Designing a nanobody against a Bacteroidota nucleotidyltransferase domain protein

The target is a nucleotidyltransferase domain-containing protein from Bacteroidota.

Target sequence: MKTNSLNKEKVIALIKQNKKKLVEFGVEEIGLFGSFAIGNETENSDVDILVNLNKNKKTFRIFLSPNYFLGRLFGKKVDLVTKQSLSSFIGSHILKSTIYVPFND

Starting nanobody, numbered sequentially rather than by an antibody scheme: QVQLVESGGGLVQAGASLRLSCAASGSGAGARLKVIGWYRQAPGKQRELVAAIAPAFGLINYADSVKGRFTISRDRAKNMVYLQMNSLKPEDTAVYYCNFKDLRLGPGENSWGQGTQVTVSS

The predicted pose of the binder on its target:
């Protein structure tokens, strides 16, 4: 029986189903962290997403925002963090707790 | 844009204590995914991390040189971050800067305060 509430498994499935679109945005890696990854999310929890973006693709370097696409996909506020914005302090913690969604078919 | 104002610096004798304060204001100061930290820079040296807090993750980090002597803390209601500095040494003499980083804004988006001088005489 399907539930209507978003959870870790549904987030991962939605990402997998939309890999081609995410690659078009320049996403090279994508993962889930935070409350959804741990499984303690509430109705008001944001979806915390880590990405590695390909900055060198001309077709995706202007005004595209995967945050807006993912927000519509999940129907929830998405907090998008790029790997490039992580320092050594916080980066090791986030990377260790991230559930990566593979882009390899 | 986040504005940061440091206070609490001064001249003290070795072994004394000081408490630095950092007031954060402006749009974005309430960001959930943030790192707030204290850095210091002595004359002729590079700016170095002293202590940082990432509230959403329950994480605190200290430089090895200050562990056990310095404590970072937060008053969420007042939008304040504090650095309690105990057992001060002449080596702690520096300008201390507050830093605010919203993790969603990309690598170049840091806010810095103006700095507050701490001088520890022997």
């Amino acid at each position: 029986m399907k539930t209507n509430s978003l959870n870790k498994e549904k987030v991962i499935a939605l990402i997998k189903q939309n890999k081609k679109k995410l690659v078009e945005f320049g996403v090279e890696e994508i993962g889930l962290f935070g409350s959804f990854a741990i499984g303690n999310e509430t109705e008001n929890s944001d979806v915390d997403i880590l990405v590695n973006l390909n900055k060198n693709k001309k077709t995706f370097r202007i005004f595209l925002s995967p945050n807006y696409f993912l927000g519509r996909l999940f129907g929830k506020k998405v907090d998008l963090v790029t790997k490039q914005s992580l320092s050594s302090f916080i980066g090791s913690h986030i990377l260790k707790s991230t559930i990566y969604v593979p882009f390899n078919d | 844009q986040v504005q940061l104002v440091e206070s609490g610096g001064g001249l003290v004798q070795a072994g004394a204590s000081l408490r630095l304060s950092c007031a954060a204001s402006g749009s974005g100061a309430g960001a959930r995914l943030k790192v707030i930290g204290w850095y210091r820079q002595a004359p002729g040296k590079q700016r170095e991390l002293v202590a940082a807090i990432a509230p959403a993750f329950g994480l605190i980090n200290y430089a090895d040189s200050v562990k056990g002597r310095f404590t970072i803390s937060r008053d969420r209601a007042k939008n304040m971050v504090y650095l309690q500095m105990n057992s001060l040494k002449p080596e702690d003499t520096a300008v201390y800067y507050c830093n605010f980083k919203d993790l969603r804004l990309g690598p170049g988006e840091n806010s810095w305060g103006q700095g507050t001088q701490v001088t520890v005489s022997s």

Every structure and outcome here comes from predicting complexes and comparing their interfaces, with nothing measured in the lab.

Trial 1. Does A52Y+I53L+F57L+L59F leave the nanobody binding better or worse than the starting design? Prediction: Far worse. In the starting design, the binder's CDR2 loop covers a largely hydrophobic patch: F57 rests against the target's F33, I90, H93 and I94, while A52 and L59 meet its F89, which I53 only grazes. The variant cannot be placed reliably, so its contacts are unknown. Shrinking F57 while adding rings nearby may spoil the fit. The starting design remains the running best.

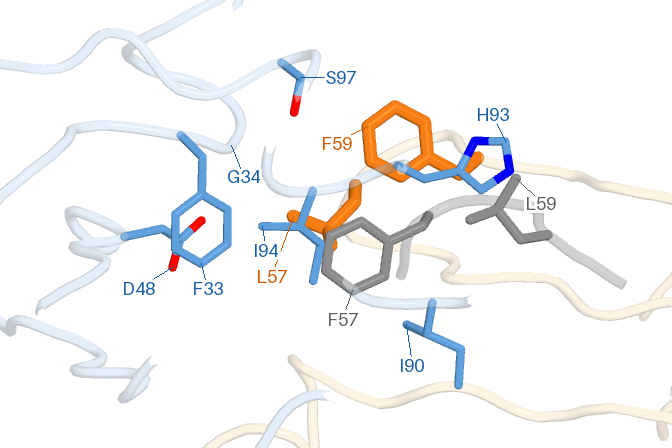
F57L and L59F near target F33, I90, H93 and I94, with old side chains in gray, new ones in orange and target residues in blue. Only one of the repeated predictions is pictured each time, with dashes for its possible hydrogen bonds; the text follows the consensus of the predictions, so the two can differ.

Trial 2. Does the L59Q+L103V+R104Y+G106D variant bind more tightly than the running best? Prediction: No, much less tightly. Before the change, binder L59 touches target F89 and H93. In CDR3, L103 meets target V81 and I90, R104 forms a salt bridge with target D79, and G106 brushes target S85. No dependable pose emerges afterward. Trimming hydrophobic surface and removing a positive charge could both contribute.

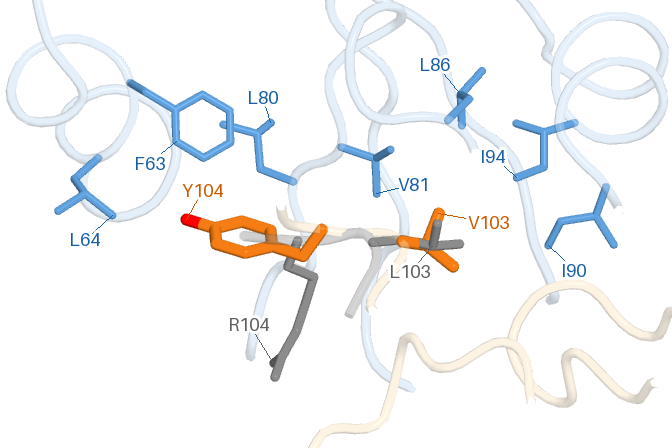
R104Y and L103V, shown with target F63, L80, V81 and I90.

Trial 3. Claim: L33D+F57L+L103F+G106S makes a better binder than the running best. Agree or disagree? Prediction: Disagree; it binds far worse. Binder L33 lies against target D79, so an aspartate here would probably put two negative charges side by side. The hydrophobic contacts of binder F57 and L103 are also at stake. With the variant's position unresolved, repulsion is only one candidate explanation.

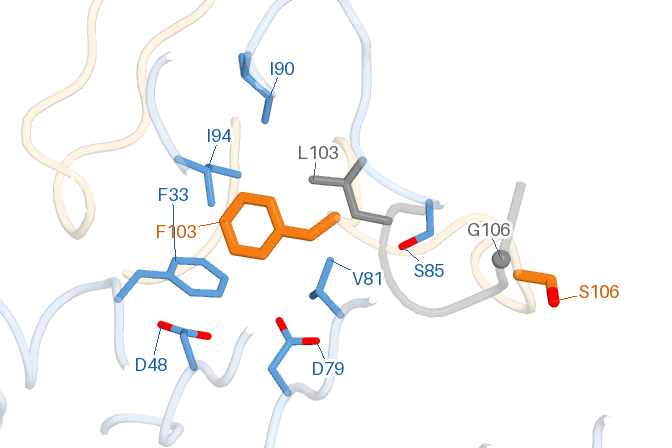
L103F and G106S, shown with target D79, V81, S85 and I90.

Trial 4. Does R32H+I53M strengthen or weaken the complex? Prediction: Weakens it. R32, in the binder's CDR1, forms salt bridges with an acidic cluster on the target: D46, D48 and D79. Histidine is shorter and mostly uncharged at neutral pH, making it a poor stand-in. Since binder I53 has little contact to lose, the missing arginine is the likelier cause, though the new complex is too uncertain to confirm this.

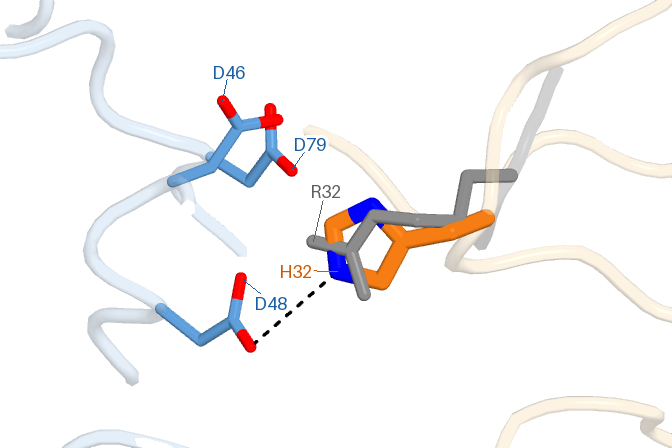
R32H beside target D46, D48 and D79.

Trial 5. In your opinion, does A54R+F57P+N61D+L103W push affinity up or down? Prediction: Down, sharply. Binder A54 and N61 both touch target F89, and both become charged. Proline removes the ring of binder F57 and constrains the backbone, while tryptophan needs more room than L103 beside target V81 and I90. Any of these might explain why the variant finds no convincing placement.

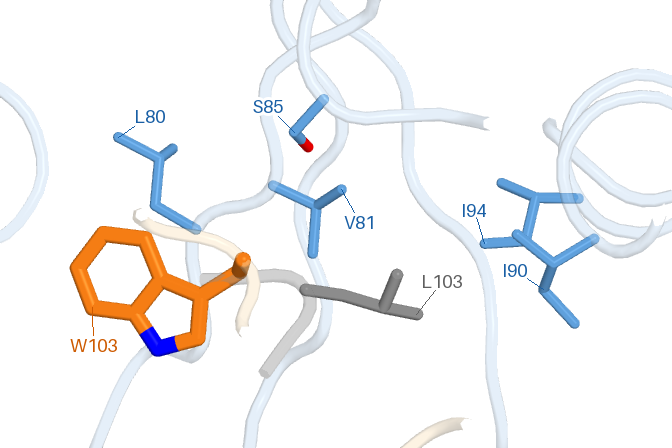
L103W overlaid on the earlier design's pose, with target V81, S85 and I90.

Trial 6. What is the expected effect of A56E+L105Y on binding? Prediction: Expected to enhance it. Neither original residue has a steady partner on the target, and E56 gains none. The binder's new Y105, however, settles against target L53, F63, L80 and T82, and its backbone hydrogen-bonds to that of L80. This foothold seems to outweigh the loss of binder R104's salt bridge, along with the contacts from L103 to target V81 and from P107 to target Q84. The contacts point to the tyrosine, though it is not tested alone. Both substitutions enter the running best.

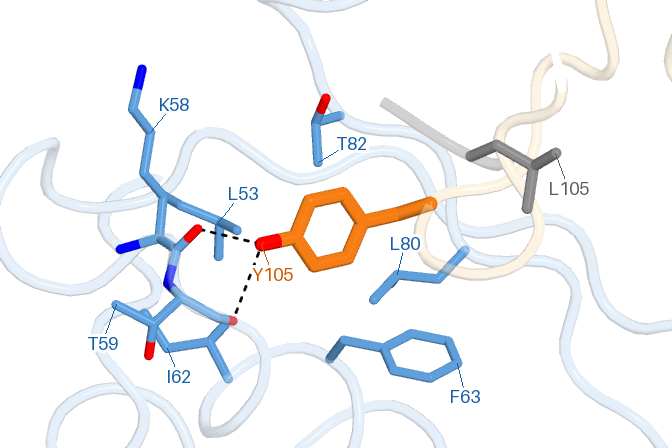
L105Y among target L53, F63, L80 and T82.

Trial 7. Does R32K+L33N+L59V+G106Y leave binding better or worse than in the running best? Prediction: Far worse. Lysine keeps the charge of binder R32 but lacks the broad guanidinium group that can span target D46, D48 and D79. Meanwhile, binder L33 turns polar, L59 shortens beside target F89 and H93, and G106, which has no stable contact, gives up its flexibility. The modelled pose is unreliable, leaving the cause open.

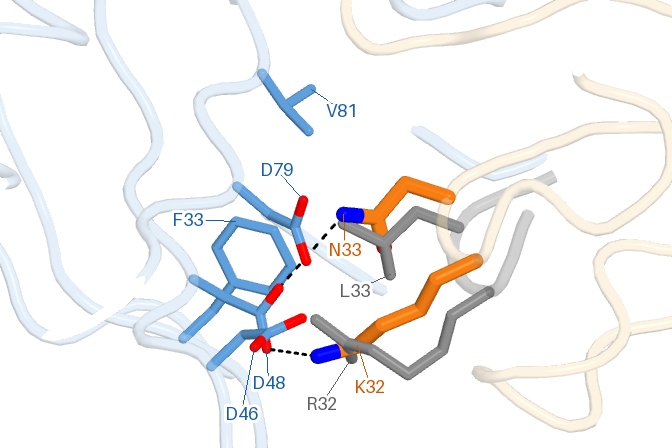
L33N and R32K near target F33, D46, D48 and D79.

Trial 8. Does the R32F+V35Y+L103T+R104Y variant bind more tightly than the running best? Prediction: No, far less tightly. Both binder arginines near target D79 disappear, and phenylalanine cannot replace the salt bridges of R32. Around target I90, binder V35 grows much larger and L103 becomes smaller and more polar. The new contacts cannot be established, but the acidic and hydrophobic regions plausibly both lose suitable partners.

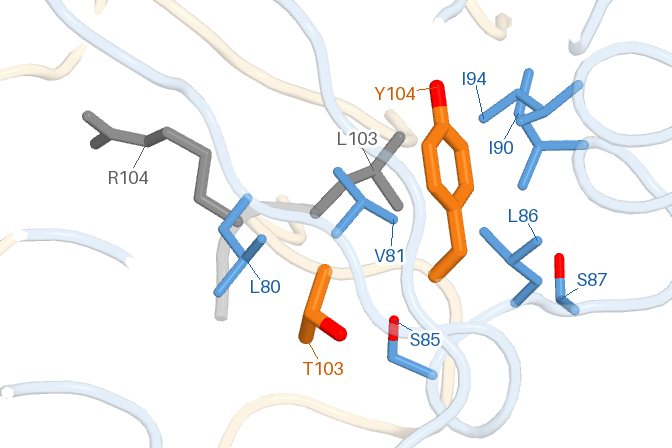
R104Y and L103T overlaid on the earlier design's pose, with target V81, S85, L86 and I90.

Trial 9. Claim: L33N+N61F improves on the running best. Agree or disagree? Prediction: Disagree; it binds much worse. Binder L33 sits against target D79, and binder N61 against target F89. Offering a polar partner to the aspartate and a ring to the phenylalanine sounds reasonable, yet no well-defined complex results. The old contacts do not explain why.

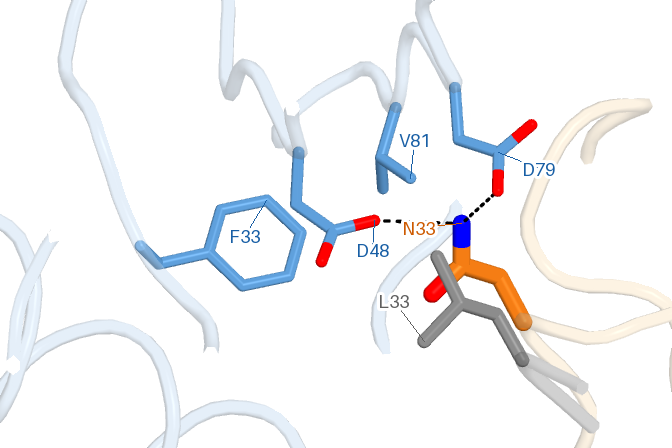
L33N with target F33, D48, D79 and V81.

Trial 10. Does A54M strengthen or weaken the complex? Prediction: Strengthens it. The binder's alanine touches target F89, whereas the longer, flexible methionine reaches target I90 and I94, probably filling out the hydrophobic interface. The pose shifts too. Binder framework residue L49 picks up target F89 as V35 lets go of it, binder L59 gains target I90, and binder F57 trades target I90 and H93 for G34. As a lone substitution, A54M earns the credit, and it joins the running best.

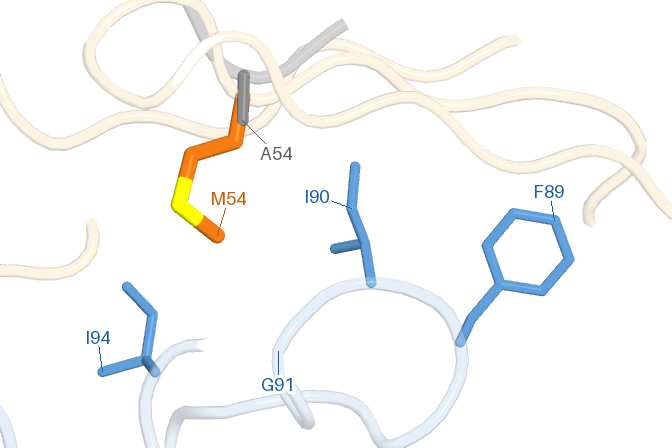
A54M beside target F89, I90, G91 and I94.

Trial 11. Would you say L33F+F57V+K101V+L103F pushes affinity up or down? Prediction: A long way down. In the running best, binder K101 hydrogen-bonds to the backbone of target S85, which a valine side chain cannot do. Binder F57 loses the ring that meets target F33, G34 and I94, while new rings may crowd target D79, V81 and L86. No trustworthy pose is available, but hydrophobic character alone appears insufficient without a matching shape.

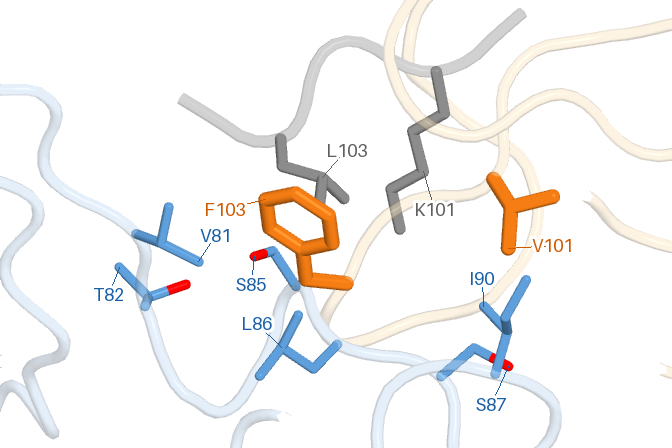
L103F and K101V overlaid on the earlier design's pose, with target V81, S85, L86 and I90.

Trial 12. What effect should A29V+L59V have on binding? Prediction: Essentially none. Binder position 29 makes no lasting contact as either alanine or valine. At 59, valine keeps leucine's contacts with target I90 and H93, suggesting that the shorter side chain is enough. Nearby, binder F57 exchanges target G34 for H93. The running best stays as it is.

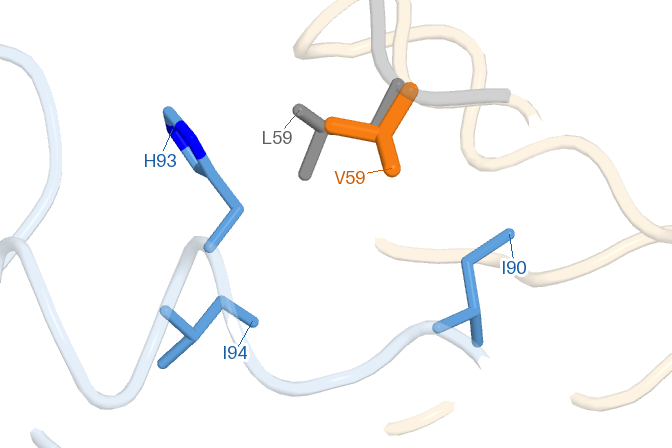
L59V next to target I90, H93 and I94.

Trial 13. Does I60T+P107S leave the nanobody binding better or worse than the running best? Prediction: Neither; binding looks about equal. Binder residue 60 only skims target I90 before and after, and residue 107 has no steady contact in either form, which may be why polar replacements are tolerated. Target I90 gains a contact with binder A52 and loses one with L59. This pair is not carried forward.

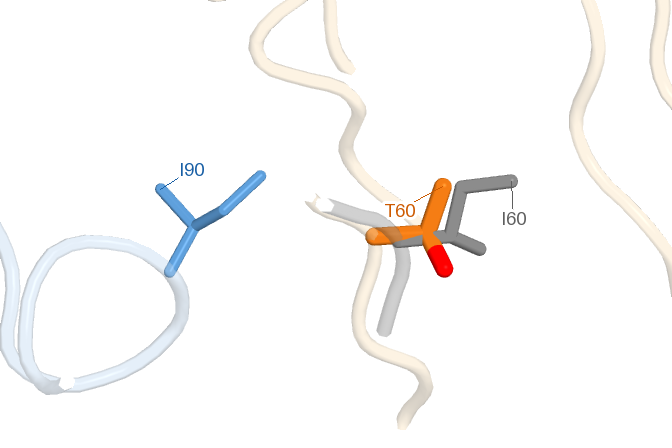
I60T alongside target I90.

Trial 14. Does the L33T+F57I+I60A+L103K variant bind more tightly than the running best? Prediction: No, much less tightly. Binder L103 nestles against target V81 and L86, where burying a lysine's charge would probably be costly. Binder F57 also loses its aromatic face, and L33 shrinks beside target D79. The variant's placement is too doubtful to separate these effects from that of trimming the peripheral I60.

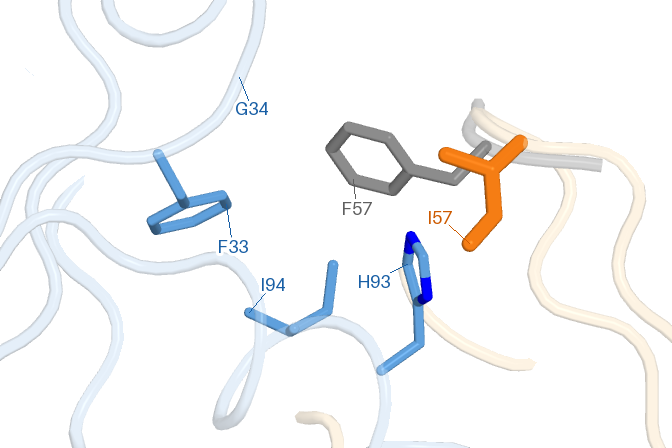
F57I overlaid on the earlier design's pose, with target F33, G34, H93 and I94.

Trial 15. Claim: L59V+Y105I+G106A+P107S gives a better binder than the running best. Agree or disagree? Prediction: Agree, it binds better. At this stage, binder Y105 touches target L53, L80 and T82. Isoleucine swaps L53 for F63 and keeps the rest, including the backbone hydrogen bond to L80. The binder's new A106 lightly brushes target L64, V59 retains target I90 and H93, S107 stays uninvolved, and F57 regains target H93. Because L59V and P107S each appeared in a neutral trial, positions 105 and 106 are the likelier source of the gain, though neither is isolated. The whole set enters the running best.

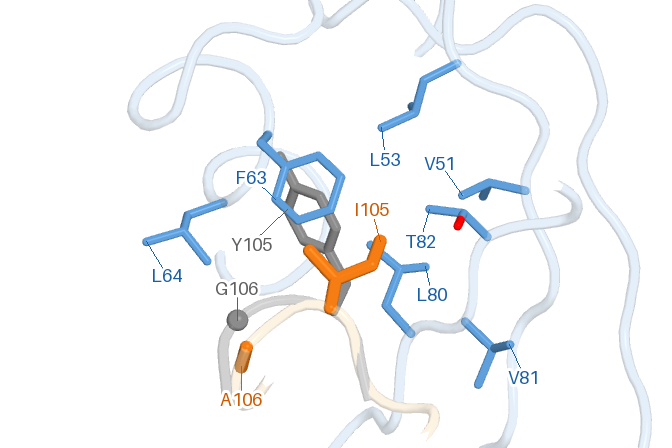
Y105I and G106A among target L53, F63, L64, L80 and T82.

Trial 16. Does A52V+I105E strengthen or weaken the complex? Prediction: Weakens it greatly. Binder residue 52 still meets target F89. Glutamate at 105 keeps the backbone hydrogen bond to target L80 and the contact with T82, but loses isoleucine's packing against F63 and L80. Elsewhere, binder F57 parts from target I94, and N61 loses its hydrogen bond to the backbone of target F89. A charge in a hydrophobic site is the probable problem, although A52V may contribute. Neither substitution is kept.

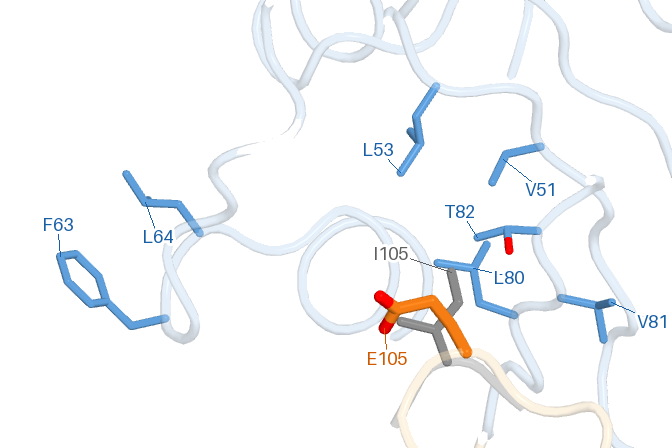
I105E among target L53, F63, L80 and T82.

The best design overall comes from trial 15. It carries A54M+A56E+L59V+L105I+G106A+P107S relative to the start and is predicted to bind far better, with a confidently modelled interface.

Final sequence: QVQLVESGGGLVQAGASLRLSCAASGSGAGARLKVIGWYRQAPGKQRELVAAIMPEFGVINYADSVKGRFTISRDRAKNMVYLQMNSLKPEDTAVYYCNFKDLRIASGENSWGQGTQVTVSS

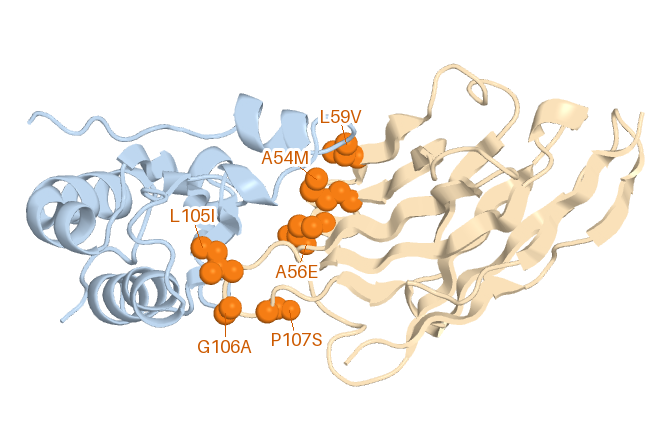
The whole final complex, with the target in pale blue, the binder in pale orange and side chains that differ from the start as orange spheres.

So what does this target want from a binder? In CDR1, the predictions favor arginine at 32, facing target D46, D48 and D79, with leucine at 33 against target F33 and D79.

Across the target's F89, I90, H93 and I94, they favor a well-fitted hydrophobic surface. The binder supplies a long methionine at 54, the only gain traced to a single substitution, along with phenylalanine at 57 and valine or leucine at 59. Its V35, L49, A52 and N61 complete the patch.

In CDR3, they favor lysine at 101 for the backbone of target S85, and leucine at 103 for target V81 and L86. Position 105 does well with isoleucine or tyrosine, pairing backbones with target L80 while the side chain sits in the neighboring hydrophobic site. Binder positions 29, 60 and 107 appear tolerant of change.

The predictions argue against charge at binder positions 103 and 105, and against replacing R32, L33, F57 or L103, even with similar residues. These warnings all come from combined substitutions, so the cost of each individual change remains an inference.